Nanobody mutations at an interface with IscA

The target was IscA, an Fe-S cluster assembly iron-binding protein from Lentzea.

Target sequence: MLEMTPVAADVIRRLVEGESPSAGLRLDFADGDLRVTRADGPEEGDEVVTGRFGERVFVAPGSADYLDDKVLDARTDRDGTPVFGVSRR

Starting nanobody: QLQLQESGPGLVKPSETLSLTCTVSGGSIKKDLLPWGWIRQPPGKGLEWIGHISFNGSTDYEPSLENRVTISVDTSKNQFSLKLSSVTAADTAVYYCALMDGFRDVGHRGQGTLVTVSS

A model of the two together, with the target as the first chain:
């Protein structure tokens, strides 16, 4: 199962602050490509991973096997912009 | 399916500016939260990270190149670009645009384009 760091969870909360209560981060791995987007809620068939403080990560259909051994992490760029990364556990 | 295509001149004279554009299809620069980056591979050497740009226009550059590099985005065309000024022969390389992560790991990258700096 995809894990997320406390830093990534905090960045998600800040990213969706002021948005729909169902908003979260969507991860879609298809054709060898990982895409990470903000989403207002899960799409049909998405698996929902919920963080300790209600952070939501939506895993697109067919992406769970790729993400099963992964950790979602984040950092802040030098100007305060959040950037995400995914690495193997 | 995400596709990235580099375009621009393959030959640049010393002291001039190298300018490349990456056209993105099957993804959205505005919506993707992984950064869009430029990397290069000089002849006989490994991949070198040049820099990246986030969806909001924020940039981060390799410190040794910072004074010569500009990466910019045009979300209306779904394109991002590289300008590297004051080039020398040391800037000869295959240049790739890529979807990266925030820890400089390369995800999907384009096919690459050779840029030769020569008189």
């Amino acid at each position: 199962m995809l894990e997320m760091t406390p830093v990534a969870a905090d960045v998600i909360r800040r990213l969706v602050e002021g948005e729909s209560p169902s908003a979260g981060l969507r991860l879609d791995f298809a054709d060898g490509d990982l895409r990470v987007t903000r989403a207002d809620g899960p799409e049909e068939g998405d698996e929902v991973v919920t963080g300790r403080f209600g952070e939501r990560v939506f895993v697109a259909p067919g992406s769970a096997d790729y993400l099963d051994d992964k950790v979602l992490d984040a950092r802040t760029d030098r100007d305060g912009t959040p950037v995400f990364g995914v690495s193997r556990r | 399916q995400l596709q990235l295509q580099e375009s621009g001149p393959g030959l640049v004279k010393p002291s001039e500016t190298l300018s490349l554009t990456c056209t993105v299809s099957g993804g959205s620069i505005k919506k993707d939260l992984l950064p869009w980056g430029w990397i290069r591979q000089p002849p006989g050497k490994g991949l070198e990270w040049i820099g990246h740009i986030s969806f909001n226009g924020s940039t981060d550059y390799e410190p040794s190149l910072e004074n010569r590099v500009t990466i910019s985005v045009d979300t209306s065309k779904n394109q991002f670009s590289l300008k590297l000024s004051s080039v020398t022969a040391a800037d000869t390389a295959v240049y790739y645009c890529a979807l990266m992560d925030g820890f400089r790991d390369v995800g999907h990258r384009g096919q690459g384009t050779l840029v030769t700096v020569s008189s």

All structures and effects on binding were computed, not measured, and may be mistaken.

The first mutant carried Ser54Asn in the binder's CDR2, where the serine only grazed the target's Asp77 and Val83. It ranked higher than the start and became the running best. Asn54 formed a hydrogen bond to Asp77, probably because the longer amide side chain could reach a carboxylate that the short hydroxyl could not.

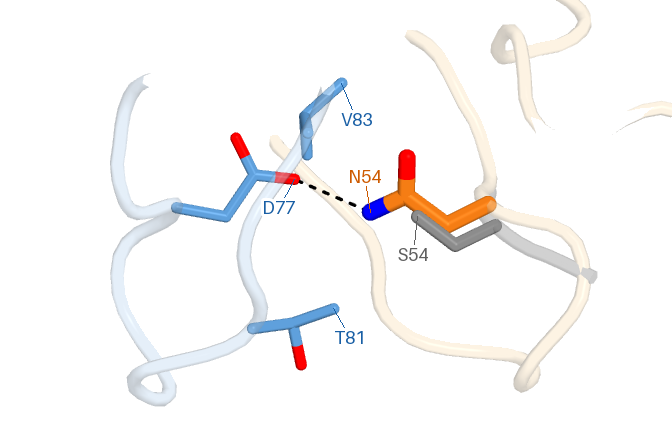
Ser54Asn is shown with the old side chain in gray, the new one in orange, and target residues Asp77, Thr81 and Val83 in blue. Only one of the repeated predictions is pictured each time, with dashes for its possible hydrogen bonds; the text follows the consensus of the predictions, so the two can differ.

Asp101Ile changed a CDR3 aspartate that lay against the target's Gly85 and hydrogen-bonded to the backbone of Val86. The calculation favored this mutation, and it was carried forward. Ile101 rested on the target's Leu34 and Val86 and paired with Val86 backbone to backbone. The binder's Leu33 also reached target Leu25, although its Gly102 lost a backbone hydrogen bond to target Arg75. A hydrophobic side chain likely suited this nonpolar patch better than a charge, which is costly to take out of water.

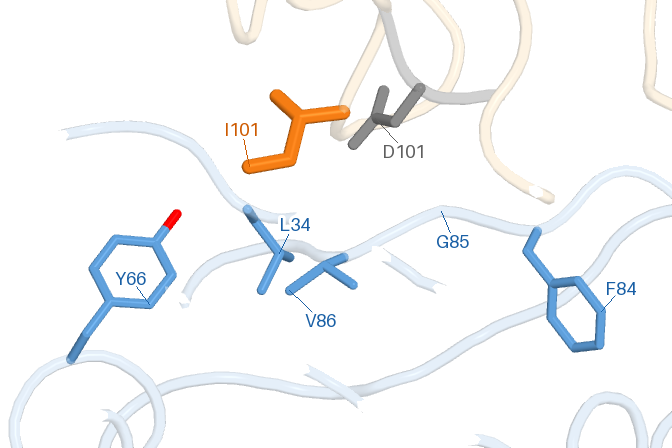
Asp101Ile is shown with target residues Leu34, Tyr66, Phe84, Gly85 and Val86.

Gly102Pro altered the next CDR3 residue, which made only glancing contact with the target's Gly85, Val86 and Ser87. The mutant scored far below the running best. It could not be placed reliably on the target, so no new contacts could be read. Proline restricts the backbone and lacks an amide hydrogen, and it may have distorted the loop between the binder's Ile101 and Phe103.

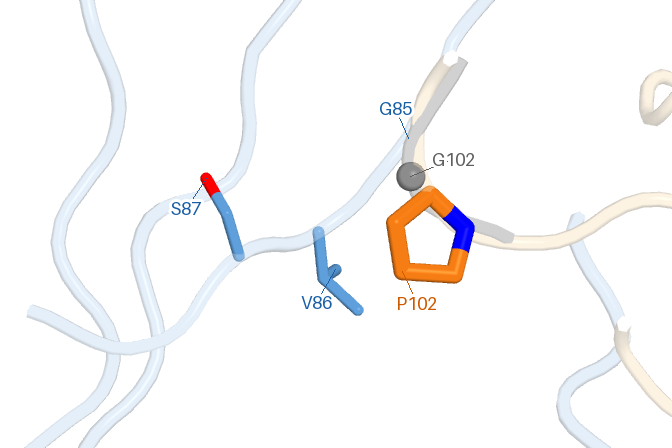
Gly102Pro appears with target residues Gly85, Val86 and Ser87.

In CDR2, Ser58Lys replaced a serine that hydrogen-bonded to the target's Asp77 and Asp79 and touched Thr81. The ranking hardly moved, and serine stayed. Lys58 kept the Thr81 contact without the hydrogen bonds. A positive charge near these aspartates may have made up for the loss, or the bonds may have contributed little.

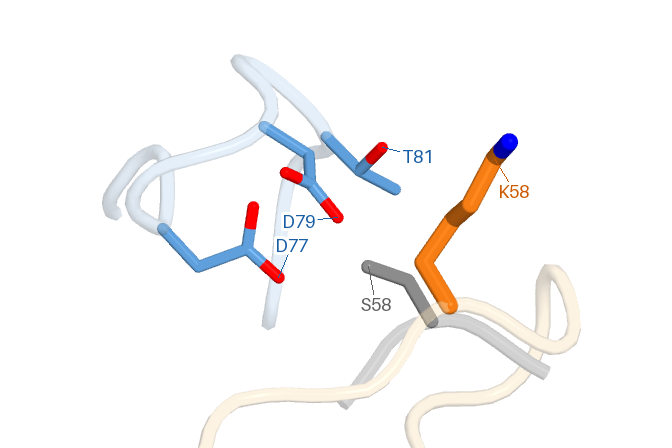
Ser58Lys is drawn with target residues Asp77, Asp79 and Thr81.

Phe103Leu changed a CDR3 residue whose ring spanned two target strands, covering Asp73, Ala74 and Arg75 on one and Val83, Phe84 and Gly85 on the other. It came out far behind in the prediction. Of those partners, Leu103 retained only Arg75. Hydrophobicity alone seemed insufficient, since a smaller, branched side chain could not cover the same surface as a flat ring.

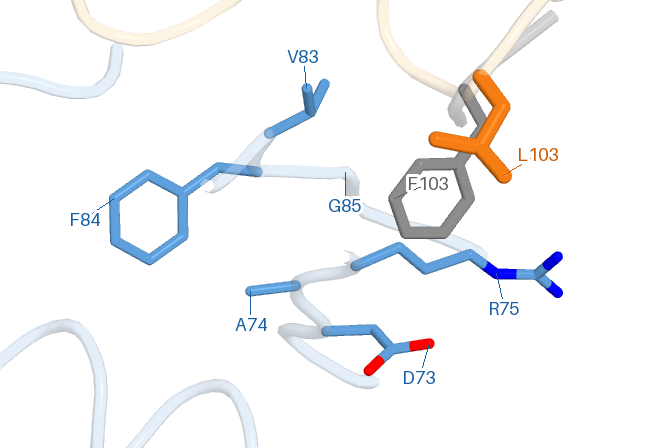
Phe103Leu is shown with target residues Asp73 to Arg75 and Val83 to Gly85.

In CDR1, Leu33Tyr replaced a leucine that nestled among the target's Leu25, Val36, Thr37 and Phe84 and shared a backbone hydrogen bond with Val36. The mutant was strongly disfavored by the calculation. Yet Tyr33 kept those contacts, reached the target's Leu15 and Arg38, and added a backbone hydrogen bond with Phe84. The contacts therefore did not explain the result. Crowding or a partly buried hydroxyl may have cost more than the added contact was worth.

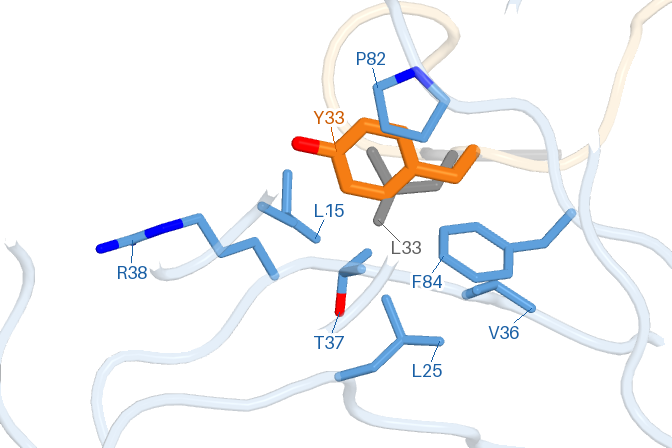
Leu33Tyr appears with target residues including Leu15, Leu25, Val36, Arg38 and Phe84.

Phe103Ser put a small polar residue in place of the CDR3 ring that lay across the target's Arg75 and Phe84 strands. This mutant ranked far lower than the running best. No dependable binding arrangement emerged, plausibly because serine left most of the ring's footprint uncovered.

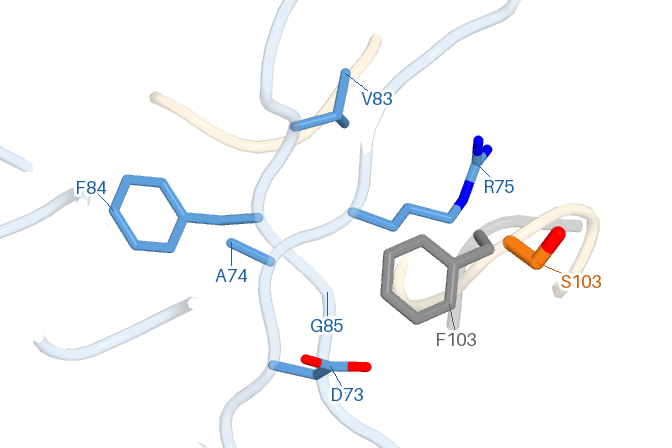
Phe103Ser is drawn with target residues Asp73 to Arg75 and Val83 to Gly85.

With Phe103Gln, a longer polar side chain replaced the same ring on the same two target strands. The prediction put it far behind, and its position on the target was uncertain. Glutamine has more reach than serine, but a flexible chain ending in an amide was apparently no substitute for a broad nonpolar face.

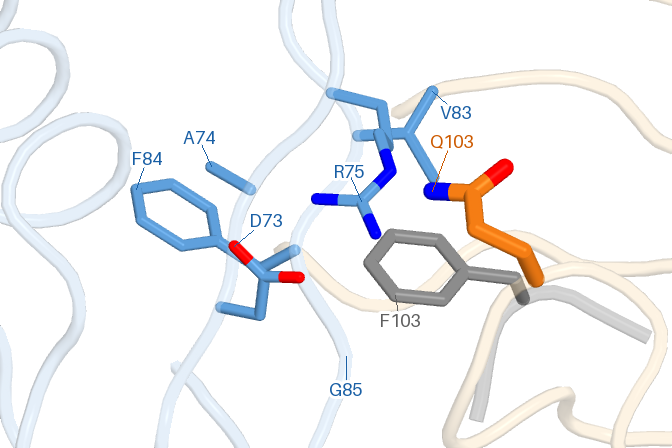
Phe103Gln is shown with target residues Asp73 to Arg75 and Val83 to Gly85.

Phe103Asn exchanged that ring, with its contacts around the target's Ala74 and Phe84, for a shorter amide. It scored far below the running best, which kept Phe103. The complex could not be modelled with confidence. Together, the substitutions here suggested that the site needed both the size and the flat, nonpolar shape of phenylalanine.

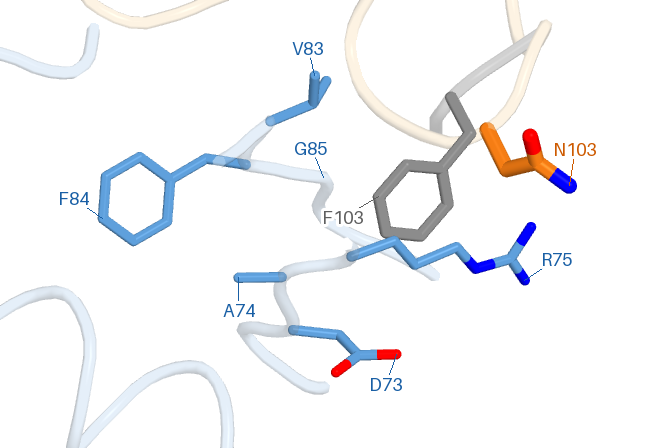
The Phe103Asn mutant is laid onto the earlier design's pose, with target residues Asp73 to Arg75 and Val83 to Gly85.

Asn56Ser shortened a CDR2 residue that leaned on the target's Thr81. The mutant came out ahead in the prediction and became the running best. Ser56 still touched Thr81, and the new contacts appeared among its binder neighbors: His52 met target Asp77, Asn54 hydrogen-bonded to target Thr81, and Phe55 reached target Pro82. The smaller side chain probably let the loop settle more closely on the target.

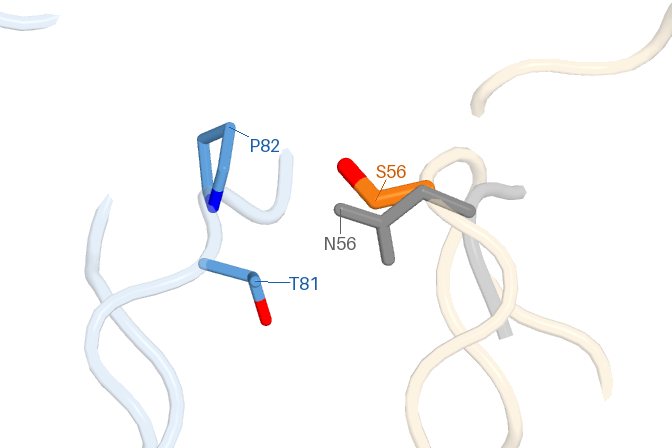
Asn56Ser appears with target residues Thr81 and Pro82.

Asp60Asn removed a charge from CDR2. The aspartate sat against the target's similarly charged Asp77, but it also formed a salt bridge with target Arg78 and a hydrogen bond to that residue's backbone. The mutant ranked lower. Asn60 hydrogen-bonded to Asp77 but let go of Arg78, while the binder's His52 lost its hold on Asp77 and its Tyr61 lost a backbone hydrogen bond to Arg78. The network around the salt bridge was apparently worth more than relief from the repulsion.

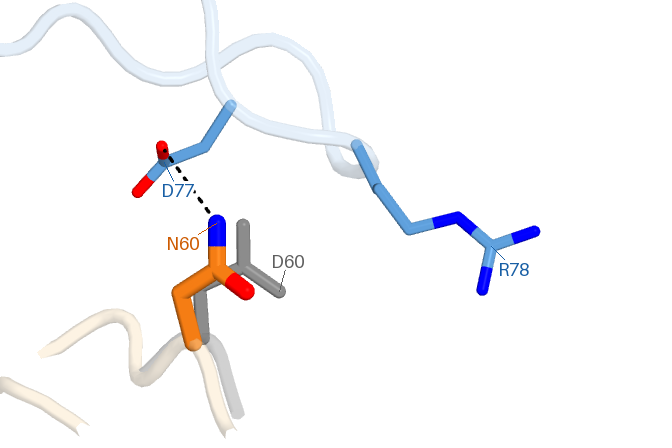
Asp60Asn is drawn with target residues Asp77 and Arg78.

Gly102Ala added a methyl group in CDR3, where the glycine now just brushed the target's Val86 and Ser87. The mutant scored about level with the running best and was not kept. Ala102 rested against Ser87, which suggested room for a small side chain but little to gain from it.

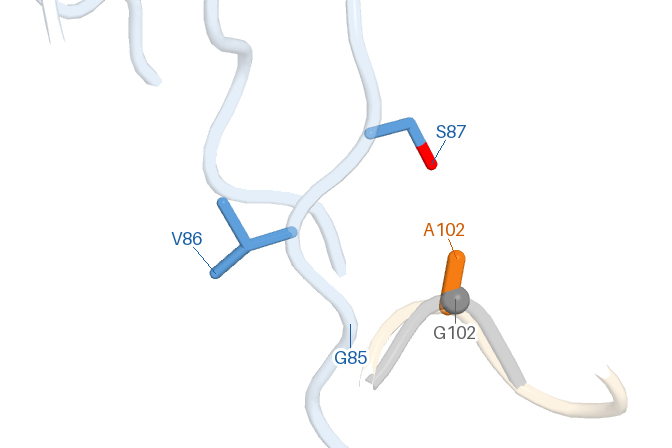
Gly102Ala is shown with target residues Gly85, Val86 and Ser87.

Ser56Gly removed the CDR2 side chain that touched the target's Thr81. It was disfavored by the calculation. Gly56 scarcely reached Thr81, the binder's Asn54 lost its hydrogen bond to that threonine, and its His52 parted from target Asp77, although its Ser58 gained a bond there. Some side chain at position 56 seemed useful, perhaps to support the loop or limit its flexibility.

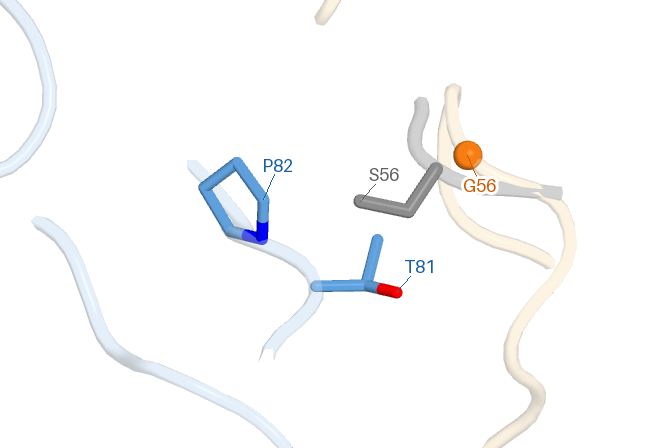
Ser56Gly appears with target residues Thr81 and Pro82.

Gly102Leu placed a large hydrophobic side chain where the binder's glycine skimmed the target's Val86 and Ser87. The mutant ranked far lower, and no trustworthy placement was found for it. Since alanine had been tolerated, the likely problem was more bulk than this part of the loop could accommodate against the target.

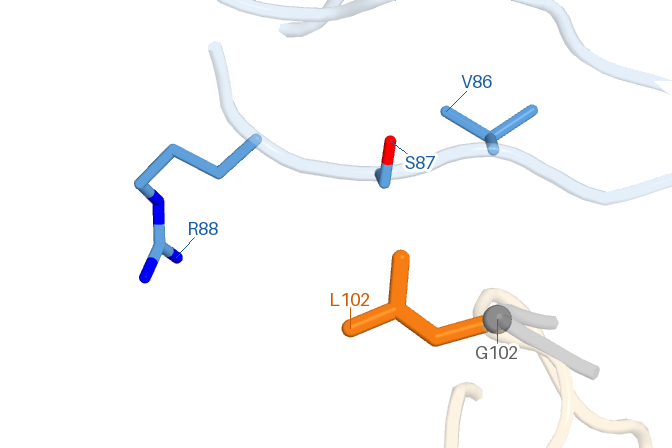
Gly102Leu is drawn with target residues Val86, Ser87 and Arg88.

In the binder's CDR1, Leu34Gln replaced a leucine that sat on the target's Val36 and Phe84. This mutant fell far behind in the prediction. Gln34 hydrogen-bonded to the backbone of the target's own Leu34 and Val36 and touched Arg35 and Val36, but no longer met Phe84. The binder's Leu33 also lost target Leu25, and its His52 lost target Asp77. The new hydrogen bonds probably could not repay the disruption of a hydrophobic cluster.

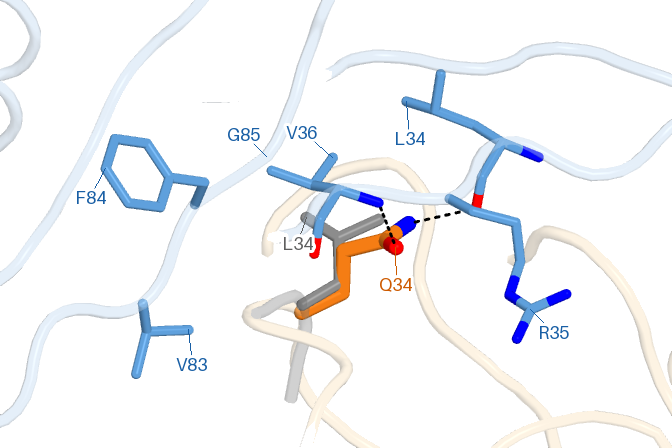
The binder's Leu34Gln is shown with target residues Leu34 to Val36 and Val83 to Gly85.

Ser56Asp introduced a negative charge at the CDR2 serine beside the target's Thr81. The calculation strongly disfavored it. Asp56 made little contact with Thr81, and the hydrogen bonds from the binder's Asn54 to Thr81 and from its Ser58 to target Asp79 disappeared. Repulsion from the target's Asp77 and Asp79 may have displaced the loop.

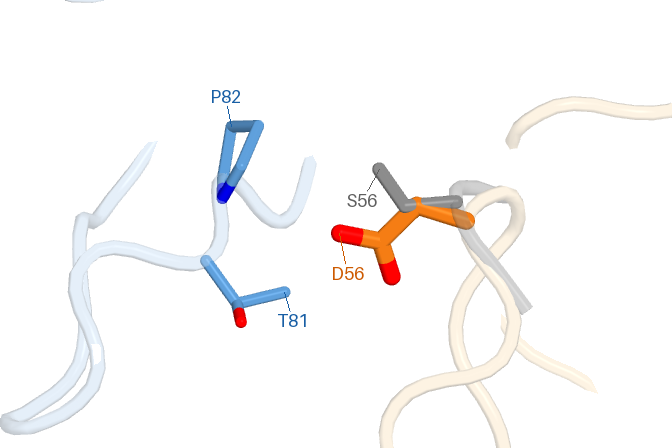
Ser56Asp appears with target residues Thr81 and Pro82.

Gly26Asp gave a side chain to a CDR1 residue whose backbone hydrogen-bonded to the target's Arg35. The mutant ranked about the same as the running best, so glycine remained. Asp26 preserved the bond and formed no salt bridge with the arginine. Because the contact ran through the backbone, the side chain presumably mattered little.

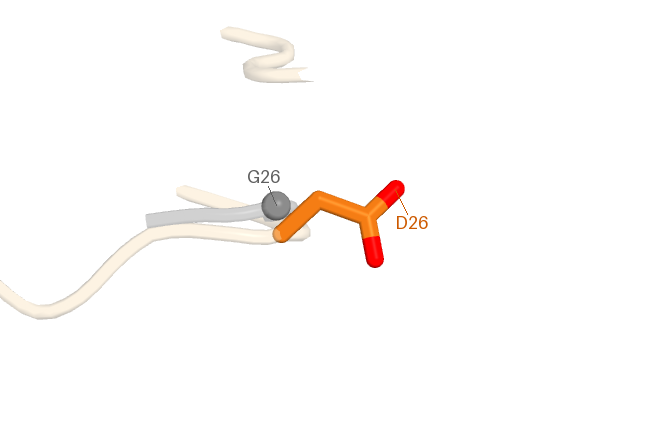
Gly26Asp is shown with no target residue close enough to be drawn.

Leu99Asp changed a CDR3 leucine that had only marginal contact with the target's Leu34 and Arg35. It scored below the running best. Asp99 remained at the fringe of target Leu34, but contacts shifted elsewhere. The binder's Leu2 and Asp32 gained hydrogen bonds, while its Asn54 and Ser56 lost interactions with target Thr81. The leucine may have supported the binder's own loop structure, making the effect indirect.

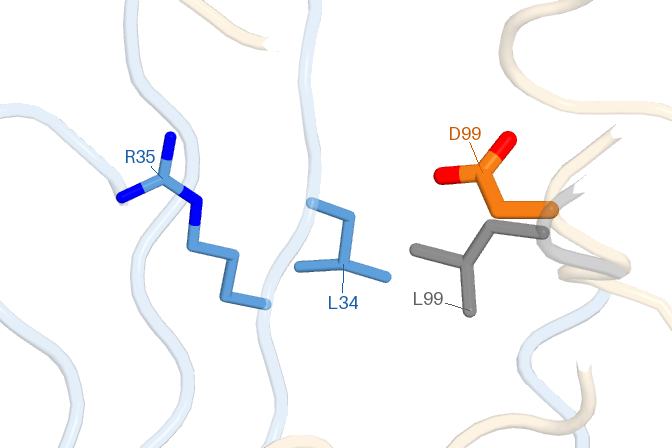
Leu99Asp is drawn with target residues Leu34 and Arg35.

Ser56Thr added a methyl group to the CDR2 serine resting on the target's Thr81. The prediction showed no clear difference, and serine was retained. Thr56 touched target Pro82 instead, the binder's Phe55 reached target Val11, and its Tyr61 lost the backbone hydrogen bond to target Arg78. Either small, neutral hydroxyl residue appeared to fit this position.

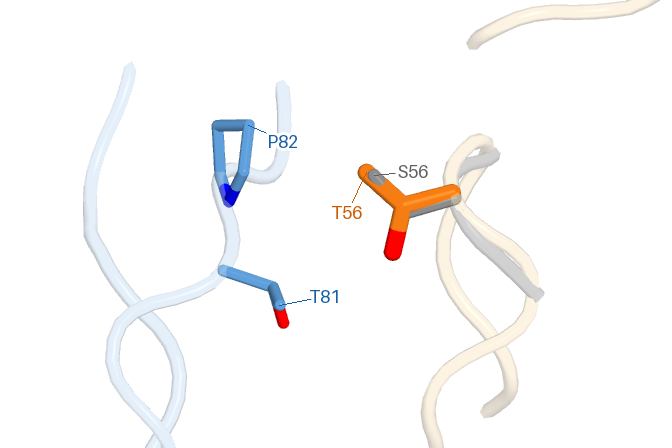
Ser56Thr is shown with target residues Thr81 and Pro82.

The best design overall combined Ser54Asn, Asp101Ile and Asn56Ser. It ranked far higher than the start, and its interface was predicted with confidence.

Final nanobody: QLQLQESGPGLVKPSETLSLTCTVSGGSIKKDLLPWGWIRQPPGKGLEWIGHINFSGSTDYEPSLENRVTISVDTSKNQFSLKLSSVTAADTAVYYCALMIGFRDVGHRGQGTLVTVSS

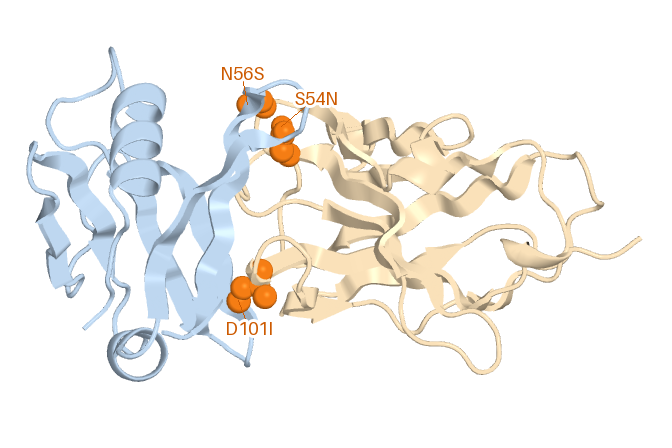
The whole final complex is shown with the target in pale blue, the binder in pale orange, and the side chains that differ from the start as orange spheres.

Against IscA, the predictions favored well-fitted hydrophobic side chains on the target's strands. The binder's Phe103 bridged the strands bearing Arg75 and Phe84, and every replacement tried, even leucine, ranked far lower. Its Leu33 and Leu34 covered the patch around target Val36 and Phe84, and its Ile101 met target Leu34 and Val86. The calculation disfavored tyrosine at binder position 33, glutamine at 34, and aspartate at 99 or 101. Position 102 accepted glycine or alanine, but neither proline nor leucine.

Along the target's Asp77 to Thr81 stretch, the predictions favored compact polar residues in CDR2: asparagine at 54 for hydrogen bonding, serine or threonine at 56, and aspartate at 60 to pair with target Arg78. Binder positions 26 and 58 each tolerated the one substitution tried. The changes to avoid in CDR2, by these predictions, were neutralizing position 60 and giving position 56 a larger amide, no side chain or, above all, a negative charge.